# Side-chain swaps in a minibinder for chloroplast ribosomal protein S8

The target is the chloroplastic 30S ribosomal protein S8.

Target sequence: MVRISVLADALKTMYNAERKGKRQVLIRPASKVVIKFLQLMQKHGYIGEFEYVDDHRAGKIVVELNGRLNKCGVISPRYDIVHSQIEDWIGRLLPSRQFGMIVLTTSAGIMDHEEARRKRVGGKVLGFFY

Starting minibinder: SDPEMVRMARELVRLFGPNLQLLAFLATMLARKMKEEKGISYDEVIREVESLLTPDQRREFREHLD

Computed backbone of the complex, before any changes:
Amino acid sequence: MVRISVLADALKTMYNAERKGKRQVLIRPASKVVIKFLQLMQKHGYIGEFEYVDDHRAGKIVVELNGRLNKCGVISPRYDIVHSQIEDWIGRLLPSRQFGMIVLTTSAGIMDHEEARRKRVGGKVLGFFY
Amino acid sequence: SDPEMVRMARELVRLFGPNLQLLAFLATMLARKMKEEKGISYDEVIREVESLLTPDQRREFREHLD
């Protein structure tokens, strides 16, 4: 798929823009992993709408920022959630989606920790947003 | 220092200390929980976690908090 460094750079760009109070941010390149991460953030209300822009290269994404994103990022090295106590701690520390989300890579795709729990799939921690 | 906060900070460092980026995220979540439930400041919780780290670990941990 895409390199994790691309995702890390995209999330850093978005975090920096939110800290500066910007209402929009441009993310490049537009990769499947970045788009999926943005979809999760939008689903939980941490960003507004986003739109793909074809630049005849790797693409760009314009993201509307709504001031609800405190931080986001990639976690490295990635921990296997099935073989750690992190799921128990996530349940204690993130009682609802409003406290933030952990994003996982699983055999069933990229998803937040709530979806992974419902589907009873394990995976590795990819990143977070809160 | 609140005993529950101290116990939880120790447990986080014990379990997740090898990954300082993950530790920073979880410590931040603990700090939010402690502030909401007990009025304990973010700084107090973060200092408790930092007290359990070596100087090199503390420097890396702080980079991930910002």

All the structures and binding effects described here are predicted by computation, and none has been measured.

## Round 1: R32G

R32G ranks about level with the starting design. Arg32, on the binder's second helix, rests against the target's Phe99 and hydrogen-bonds to its backbone. Glycine has no side chain to do either job and makes no lasting contact. The unchanged rank suggests that, in this version of the binder, those interactions are dispensable. The starting design remains the current lead.

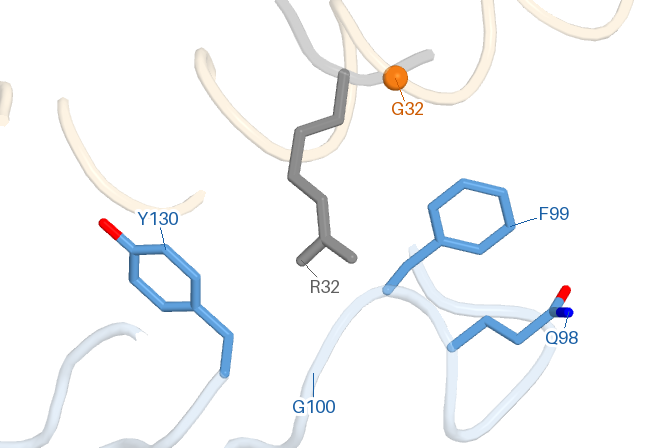
R32G beside the target's Phe99 and Tyr130, with the old side chain in gray, the new one in orange and target residues in blue. These views use one predicted model apiece and draw its polar contacts as dashes; the text counts only contacts that most of the models share.

## Round 2: L26F

Swapping in L26F also leaves the ranking essentially unchanged. Leu26, on the same binder helix, leans on the target's Leu93. The larger phenylalanine keeps that partner and reaches the target's Ile86 and Ile90 as well. An aromatic ring is a reasonable match for such greasy neighbors, but touching more of them brings no predicted benefit, and leucine stays.

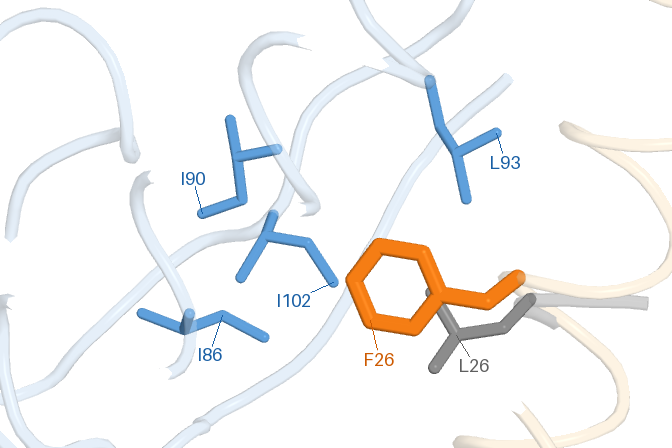
L26F among the target's Ile86, Ile90, Leu93 and Ile102.

## Round 3: E11T

E11T neither outperforms nor underperforms the starting design in silico. Glu11 sits on the binder's first helix and lies against the target's Trp89. The shorter, uncharged threonine still touches that ring, although the binder's neighboring Leu12 loses contact with it. The negative charge does not appear essential at this stage, but removing it gains nothing, so the swap is dropped.

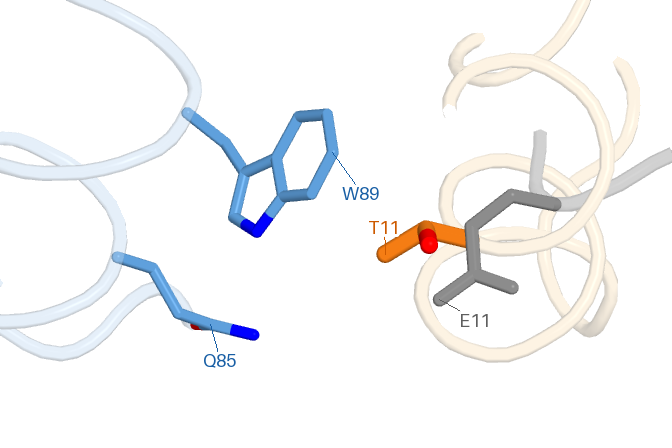
E11T near the target's Gln85 and Trp89.

## Round 4: L22V

With L22V, the design ranks lower. Leu22, early in the binder's second helix, nestles against Ile75 and Tyr79 in a target loop. The valine variant yields no reliable model of the complex, so its contacts cannot be compared. Valine is shorter and less comfortable in a helix, and either property could be responsible. Leu22 is retained.

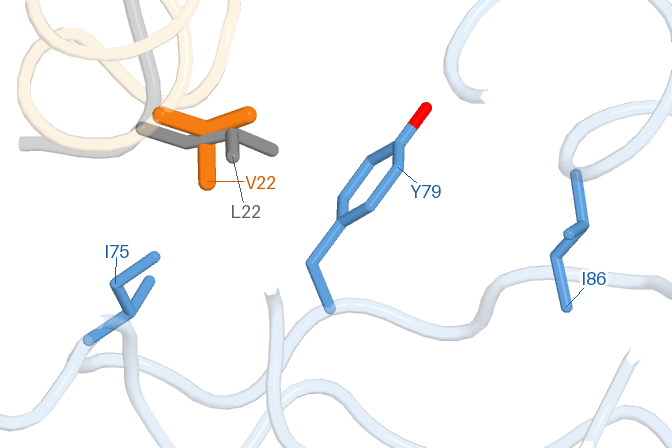
L22V with the target's Ile75, Tyr79 and Ile86.

## Round 5: Q21G

The Q21G variant outperforms the starting design in silico. The binder's Gln21 lies along the target's Ile75 and hydrogen-bonds to the backbone of Val74 and Ser76. Glycine gives up those bonds and only grazes Ile75 and Ser76.

The gains appear nearby, where the binder's Asn19 now presses against the target's Pro77 and its Phe25 meets the target's Ile75. One reading is that removing the side chain lets the beginning of the second helix settle more snugly against the target loop, which may be worth more than the lost bonds. The Q21G design becomes the current lead.

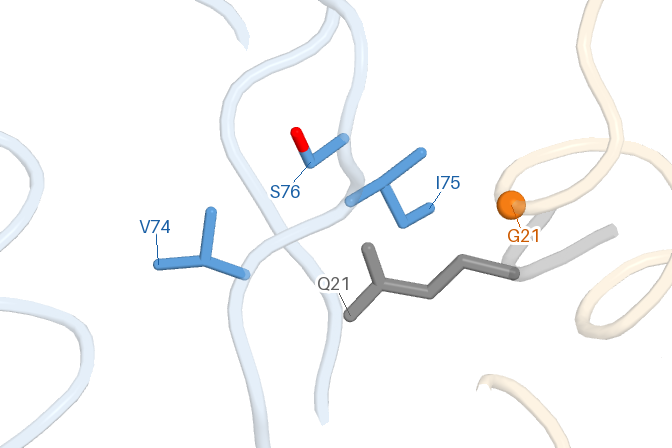
Q21G next to the target's Val74, Ile75 and Ser76.

## Round 6: E11L

Adding E11L produces no real change in rank against the current lead. Leucine lies on the target's Trp89, as glutamate does, and a hydrophobic side chain would seem well suited to that ring. Around it, the binder's Leu12 picks up the target's Leu93, while binder Met8 leaves Trp89 and binder Phe16 and Leu22 leave the target's Ile86. These shifts may simply cancel out. Glu11 stays.

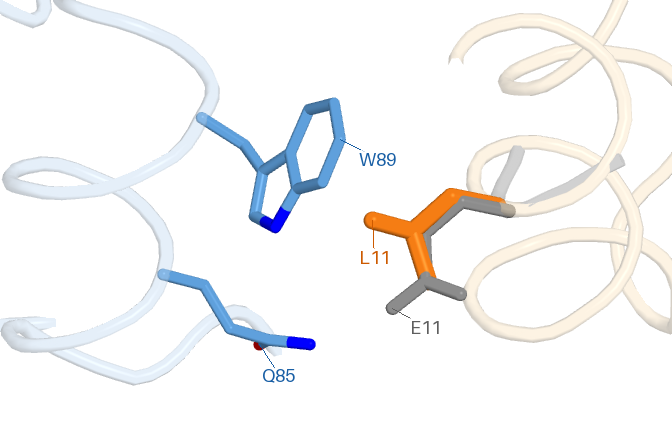
E11L alongside the target's Gln85 and Trp89.

## Round 7: E36R

E36R ranks far higher than the current lead. Position 36 lies toward the far end of the binder's second helix. Its glutamate touches the target's Phe99 in the starting design, but has no persistent partner in the Q21G design. Arginine establishes contact with Phe99.

Arginine's long side chain ends in a flat, positively charged guanidinium group, which can lie favorably against an electron-rich aromatic face. A negative carboxylate is poorly suited to that role. This is a plausible source of the gain, though the model supports only contact, not a particular cation–π geometry. The current lead now carries Q21G/E36R, and in its model the backbone of Gly21 also hydrogen-bonds to the backbone of the target's Ser76.

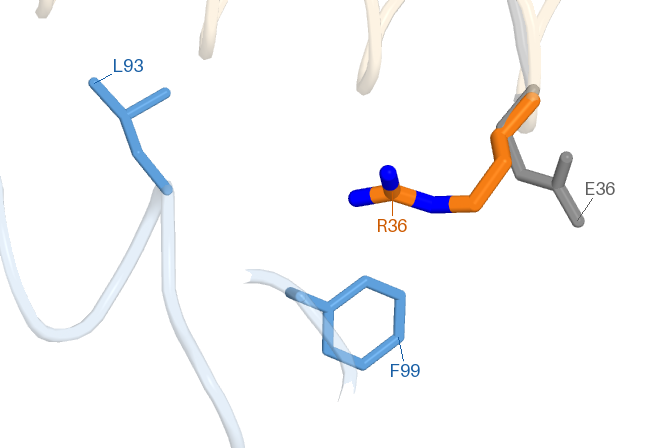
E36R by the target's Leu93 and Phe99.

## Round 8: R32I

R32I underperforms the current lead by a wide margin in silico. Here the binder's Arg32 hydrogen-bonds to the backbone of the target's Phe99 and rests on its Tyr130. Isoleucine keeps the Tyr130 contact but has no polar group for the bond. Farther away, the link between binder Gly21 and target Ser76 disappears too.

Glycine was tolerated at this position in round 1, so the missing arginine bond is not a complete explanation. Arg32 may matter more once Gly21 and Arg36 are present, or the branched isoleucine may impose a cost of its own. The arginine is kept.

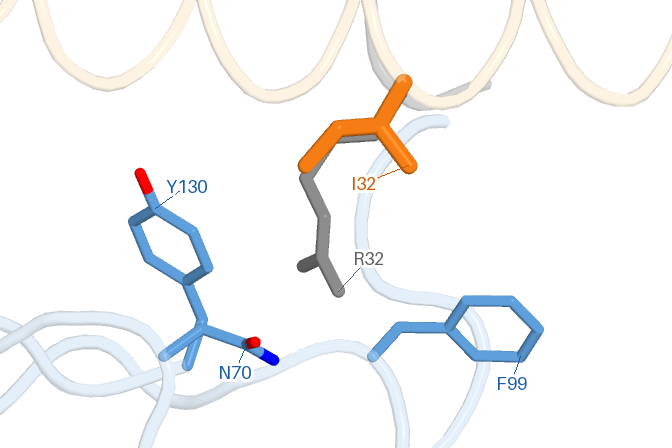
R32I with the target's Asn70, Phe99 and Tyr130.

## Round 9: E11F

Introducing E11F sends the design far lower in the ranking. Both the binder's glutamate and its phenylalanine replacement lie against the target's Trp89, and nothing changes elsewhere, so the contacts do not account for the drop. Pairing aromatic rings is often attractive, but a tryptophan on the target is no guarantee that a ring opposite it will help. The current lead is unchanged.

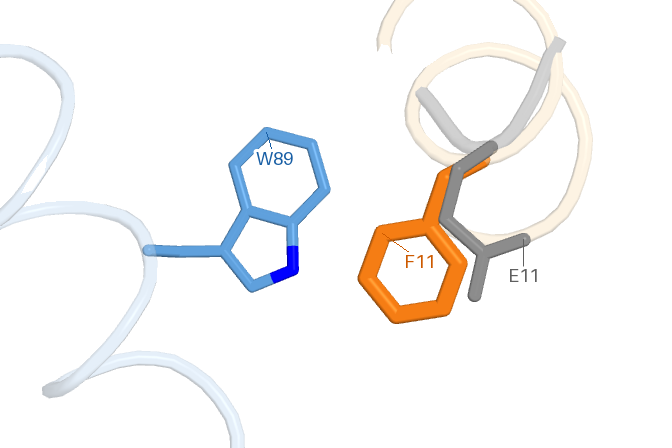
E11F against the target's Trp89.

## Round 10: L26F

Applied to the Q21G/E36R design, L26F ranks far lower. Where the binder's leucine touches the target's Leu93, phenylalanine also reaches Ile86, Ile90 and Ile102. The binder's Glu11 gains a salt bridge with the target's Arg92, and binder Lys33 meets Leu93. Meanwhile, binder Gly21 loses its bond to target Ser76, binder Leu22 lets go of Ile86, and binder Leu30 lets go of Leu93.

The same swap was neutral in round 2. Perhaps the starting interface can absorb the extra bulk, whereas the ring disturbs the fit that the current lead has acquired. A swap's effect can depend on the sequence around it, and Leu26 stays.

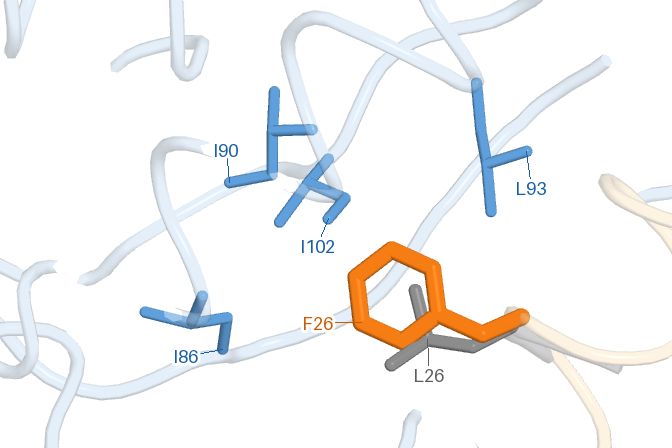
L26F surrounded by the target's Ile86, Ile90, Leu93 and Ile102.

## Round 11: G21E

In silico, G21E falls well short of the current lead. The binder's glutamate touches the target's Ile75 and hydrogen-bonds to the backbone of Ser76, replacing glycine's direct backbone-to-backbone link. Binder Asn19 no longer presses on the target's Pro77 or Tyr79. New hydrogen bonds from the backbones of binder Leu15 and His64, to target Tyr79 and Lys71 respectively, do not make up the difference.

Glutamate is about the size of the original glutamine, and both rank below glycine. That supports the inference that a long side chain here obstructs a close approach to the loop. Gly21 is retained.

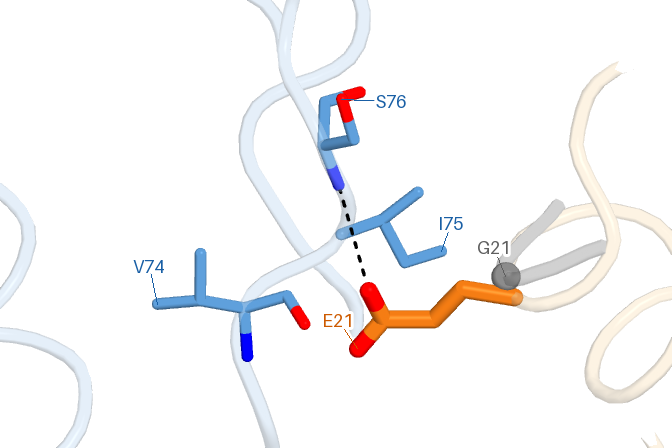
G21E at the target's Val74, Ile75 and Ser76.

## Round 12: F25V

F25V ranks below the current lead. The binder's Phe25, on the second helix, spans a hydrophobic patch formed by the target's Ile75, Leu94, Ile102, Phe128 and Tyr130. Valine holds on to only Ile75 and Phe128.

Other binder residues find new partners on the target: Met8 meets Leu93, Leu22 meets Val125 and Leu26 meets Ile102. However, binder Phe16 and Leu22 lose the target's Ile86, and Gly21 loses its bond to Ser76. Valine is probably too small to fill the patch, so phenylalanine stays.

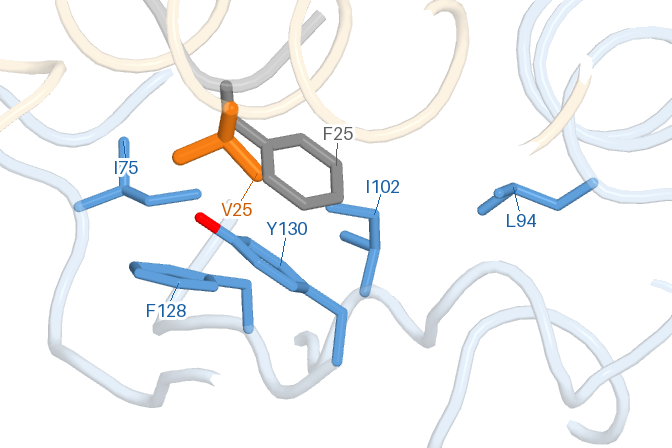
F25V facing the target's Ile75, Leu94, Ile102, Phe128 and Tyr130.

## Round 13: F16W

The F16W design underperforms in silico. Phe16, on the binder's first helix, sits among the target's Tyr79, Ile86 and Trp89. Tryptophan preserves those contacts, extends to the target's Gln85 and adds a hydrogen bond to Tyr79.

Yet binder Gly21 loses its bond to target Ser76, and binder Thr28 comes away from target Tyr130. The larger ring may gain its local interactions by nudging the second helix out of place. The current lead keeps Phe16.

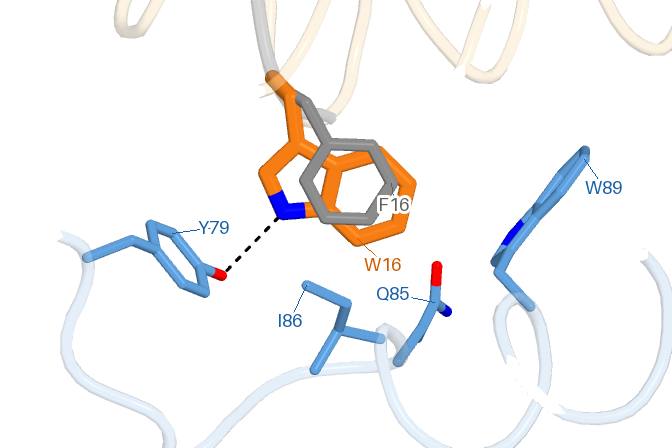
F16W among the target's Tyr79, Gln85, Ile86 and Trp89.

## Round 14: R36K

Though chemically conservative, R36K ranks far lower than the current lead. The binder's lysine still touches the target's Phe99, so the contacts alone do not explain the gap. Lysine keeps the positive charge but ends in a compact ammonium group. With both glutamate and lysine well behind arginine, a reasonable inference is that the broad, flat guanidinium matters and charge alone is insufficient. Arg36 remains.

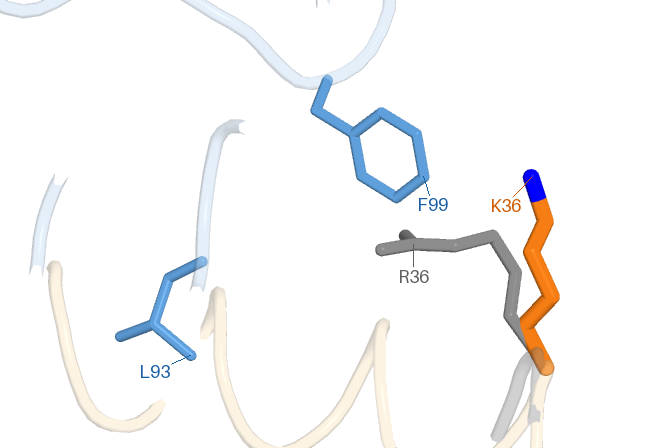
R36K near the target's Leu93 and Phe99.

## Round 15: E11L

On the Q21G/E36R design, E11L ranks lower, whereas it was neutral in round 6. Leucine again takes over the binder glutamate's contact with the target's Trp89. The only other difference is an added hydrogen bond from the backbone of binder His64 to target Lys71, which offers no explanation for the decline. Threonine, leucine and phenylalanine all reach Trp89 without improving on glutamate, and Glu11 is kept.

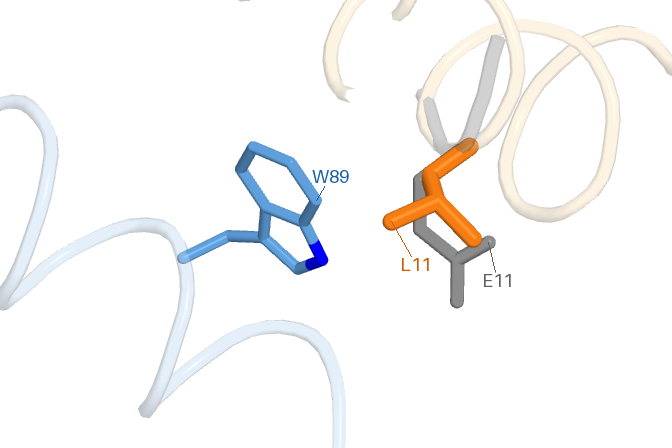
E11L beside the target's Trp89.

## Round 16: F25Y

F25Y heavily underperforms the current lead in silico. The binder's tyrosine still touches the target's Leu94, Ile102, Phe128 and Tyr130, but loses Ile75, and its hydroxyl shows no hydrogen bond to the target. Binder Gly21, Leu22 and Met29 lose their links to target Ser76, Ile86 and Leu93, respectively. The backbone of binder Leu15 gains a bond to target Tyr79, but binder Arg7 ends up near the like charge of target Arg92.

Burying an unpaired polar group is costly, and the hydroxyl may also crowd the site. Together with the valine result, this suggests that the patch favors a full-sized, entirely nonpolar ring. The swap is not carried forward.

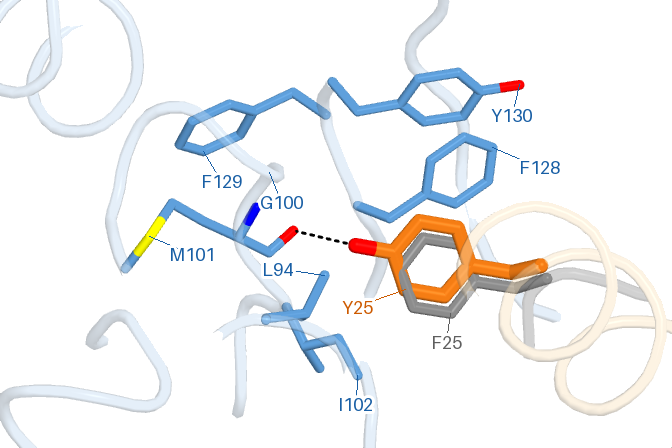
F25Y with the target's Leu94, Ile102, Phe128 and Tyr130.

## The resulting design

The best design overall is Q21G/E36R, which ranks far higher than the starting minibinder and has a confidently predicted interface.

Final sequence: SDPEMVRMARELVRLFGPNLGLLAFLATMLARKMKREKGISYDEVIREVESLLTPDQRREFREHLD

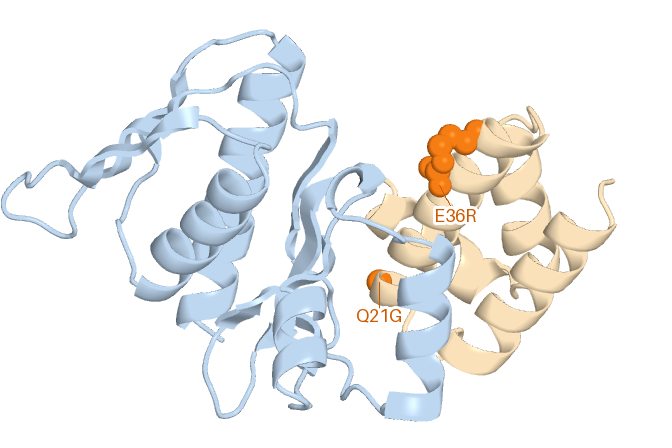
The whole final complex, with the target in pale blue, the binder in pale orange and the side chains that differ from the start as orange spheres.

## What this target wants from a binder

The predictions favor a hydrophobic face on the binder's second helix. Phe25 covers the target patch around Ile102, Phe128 and Tyr130, while Leu22 meets the target's Ile75, Tyr79 and Ile86. Binder Leu26, Met29 and Leu30 gather around the target's Leu93. On the first helix, Phe16 fits among the target's Tyr79, Ile86 and Trp89, with binder Met8, Glu11, Leu12 and Leu15 also lining Trp89.

At one end of the second helix, the models prefer glycine at position 21, allowing a backbone bond to the target's Ser76 while binder Asn19 engages Pro77 and Tyr79. At the other end they prefer arginine at position 36 against the target's Phe99, with binder Arg32 bonding to that residue's backbone.

For the binder in its final form, the predictions argue against valine at 22 or 25, a hydroxyl on the ring at 25, and extra bulk at 16, 21 or 26. They also disfavor leucine or phenylalanine at 11, isoleucine at 32, and lysine or glutamate at 36. Several lower-ranking swaps add local contacts while losing the bond between binder Gly21 and target Ser76, so the predictions favor side chains that fill their own sites and leave that close approach to the loop undisturbed.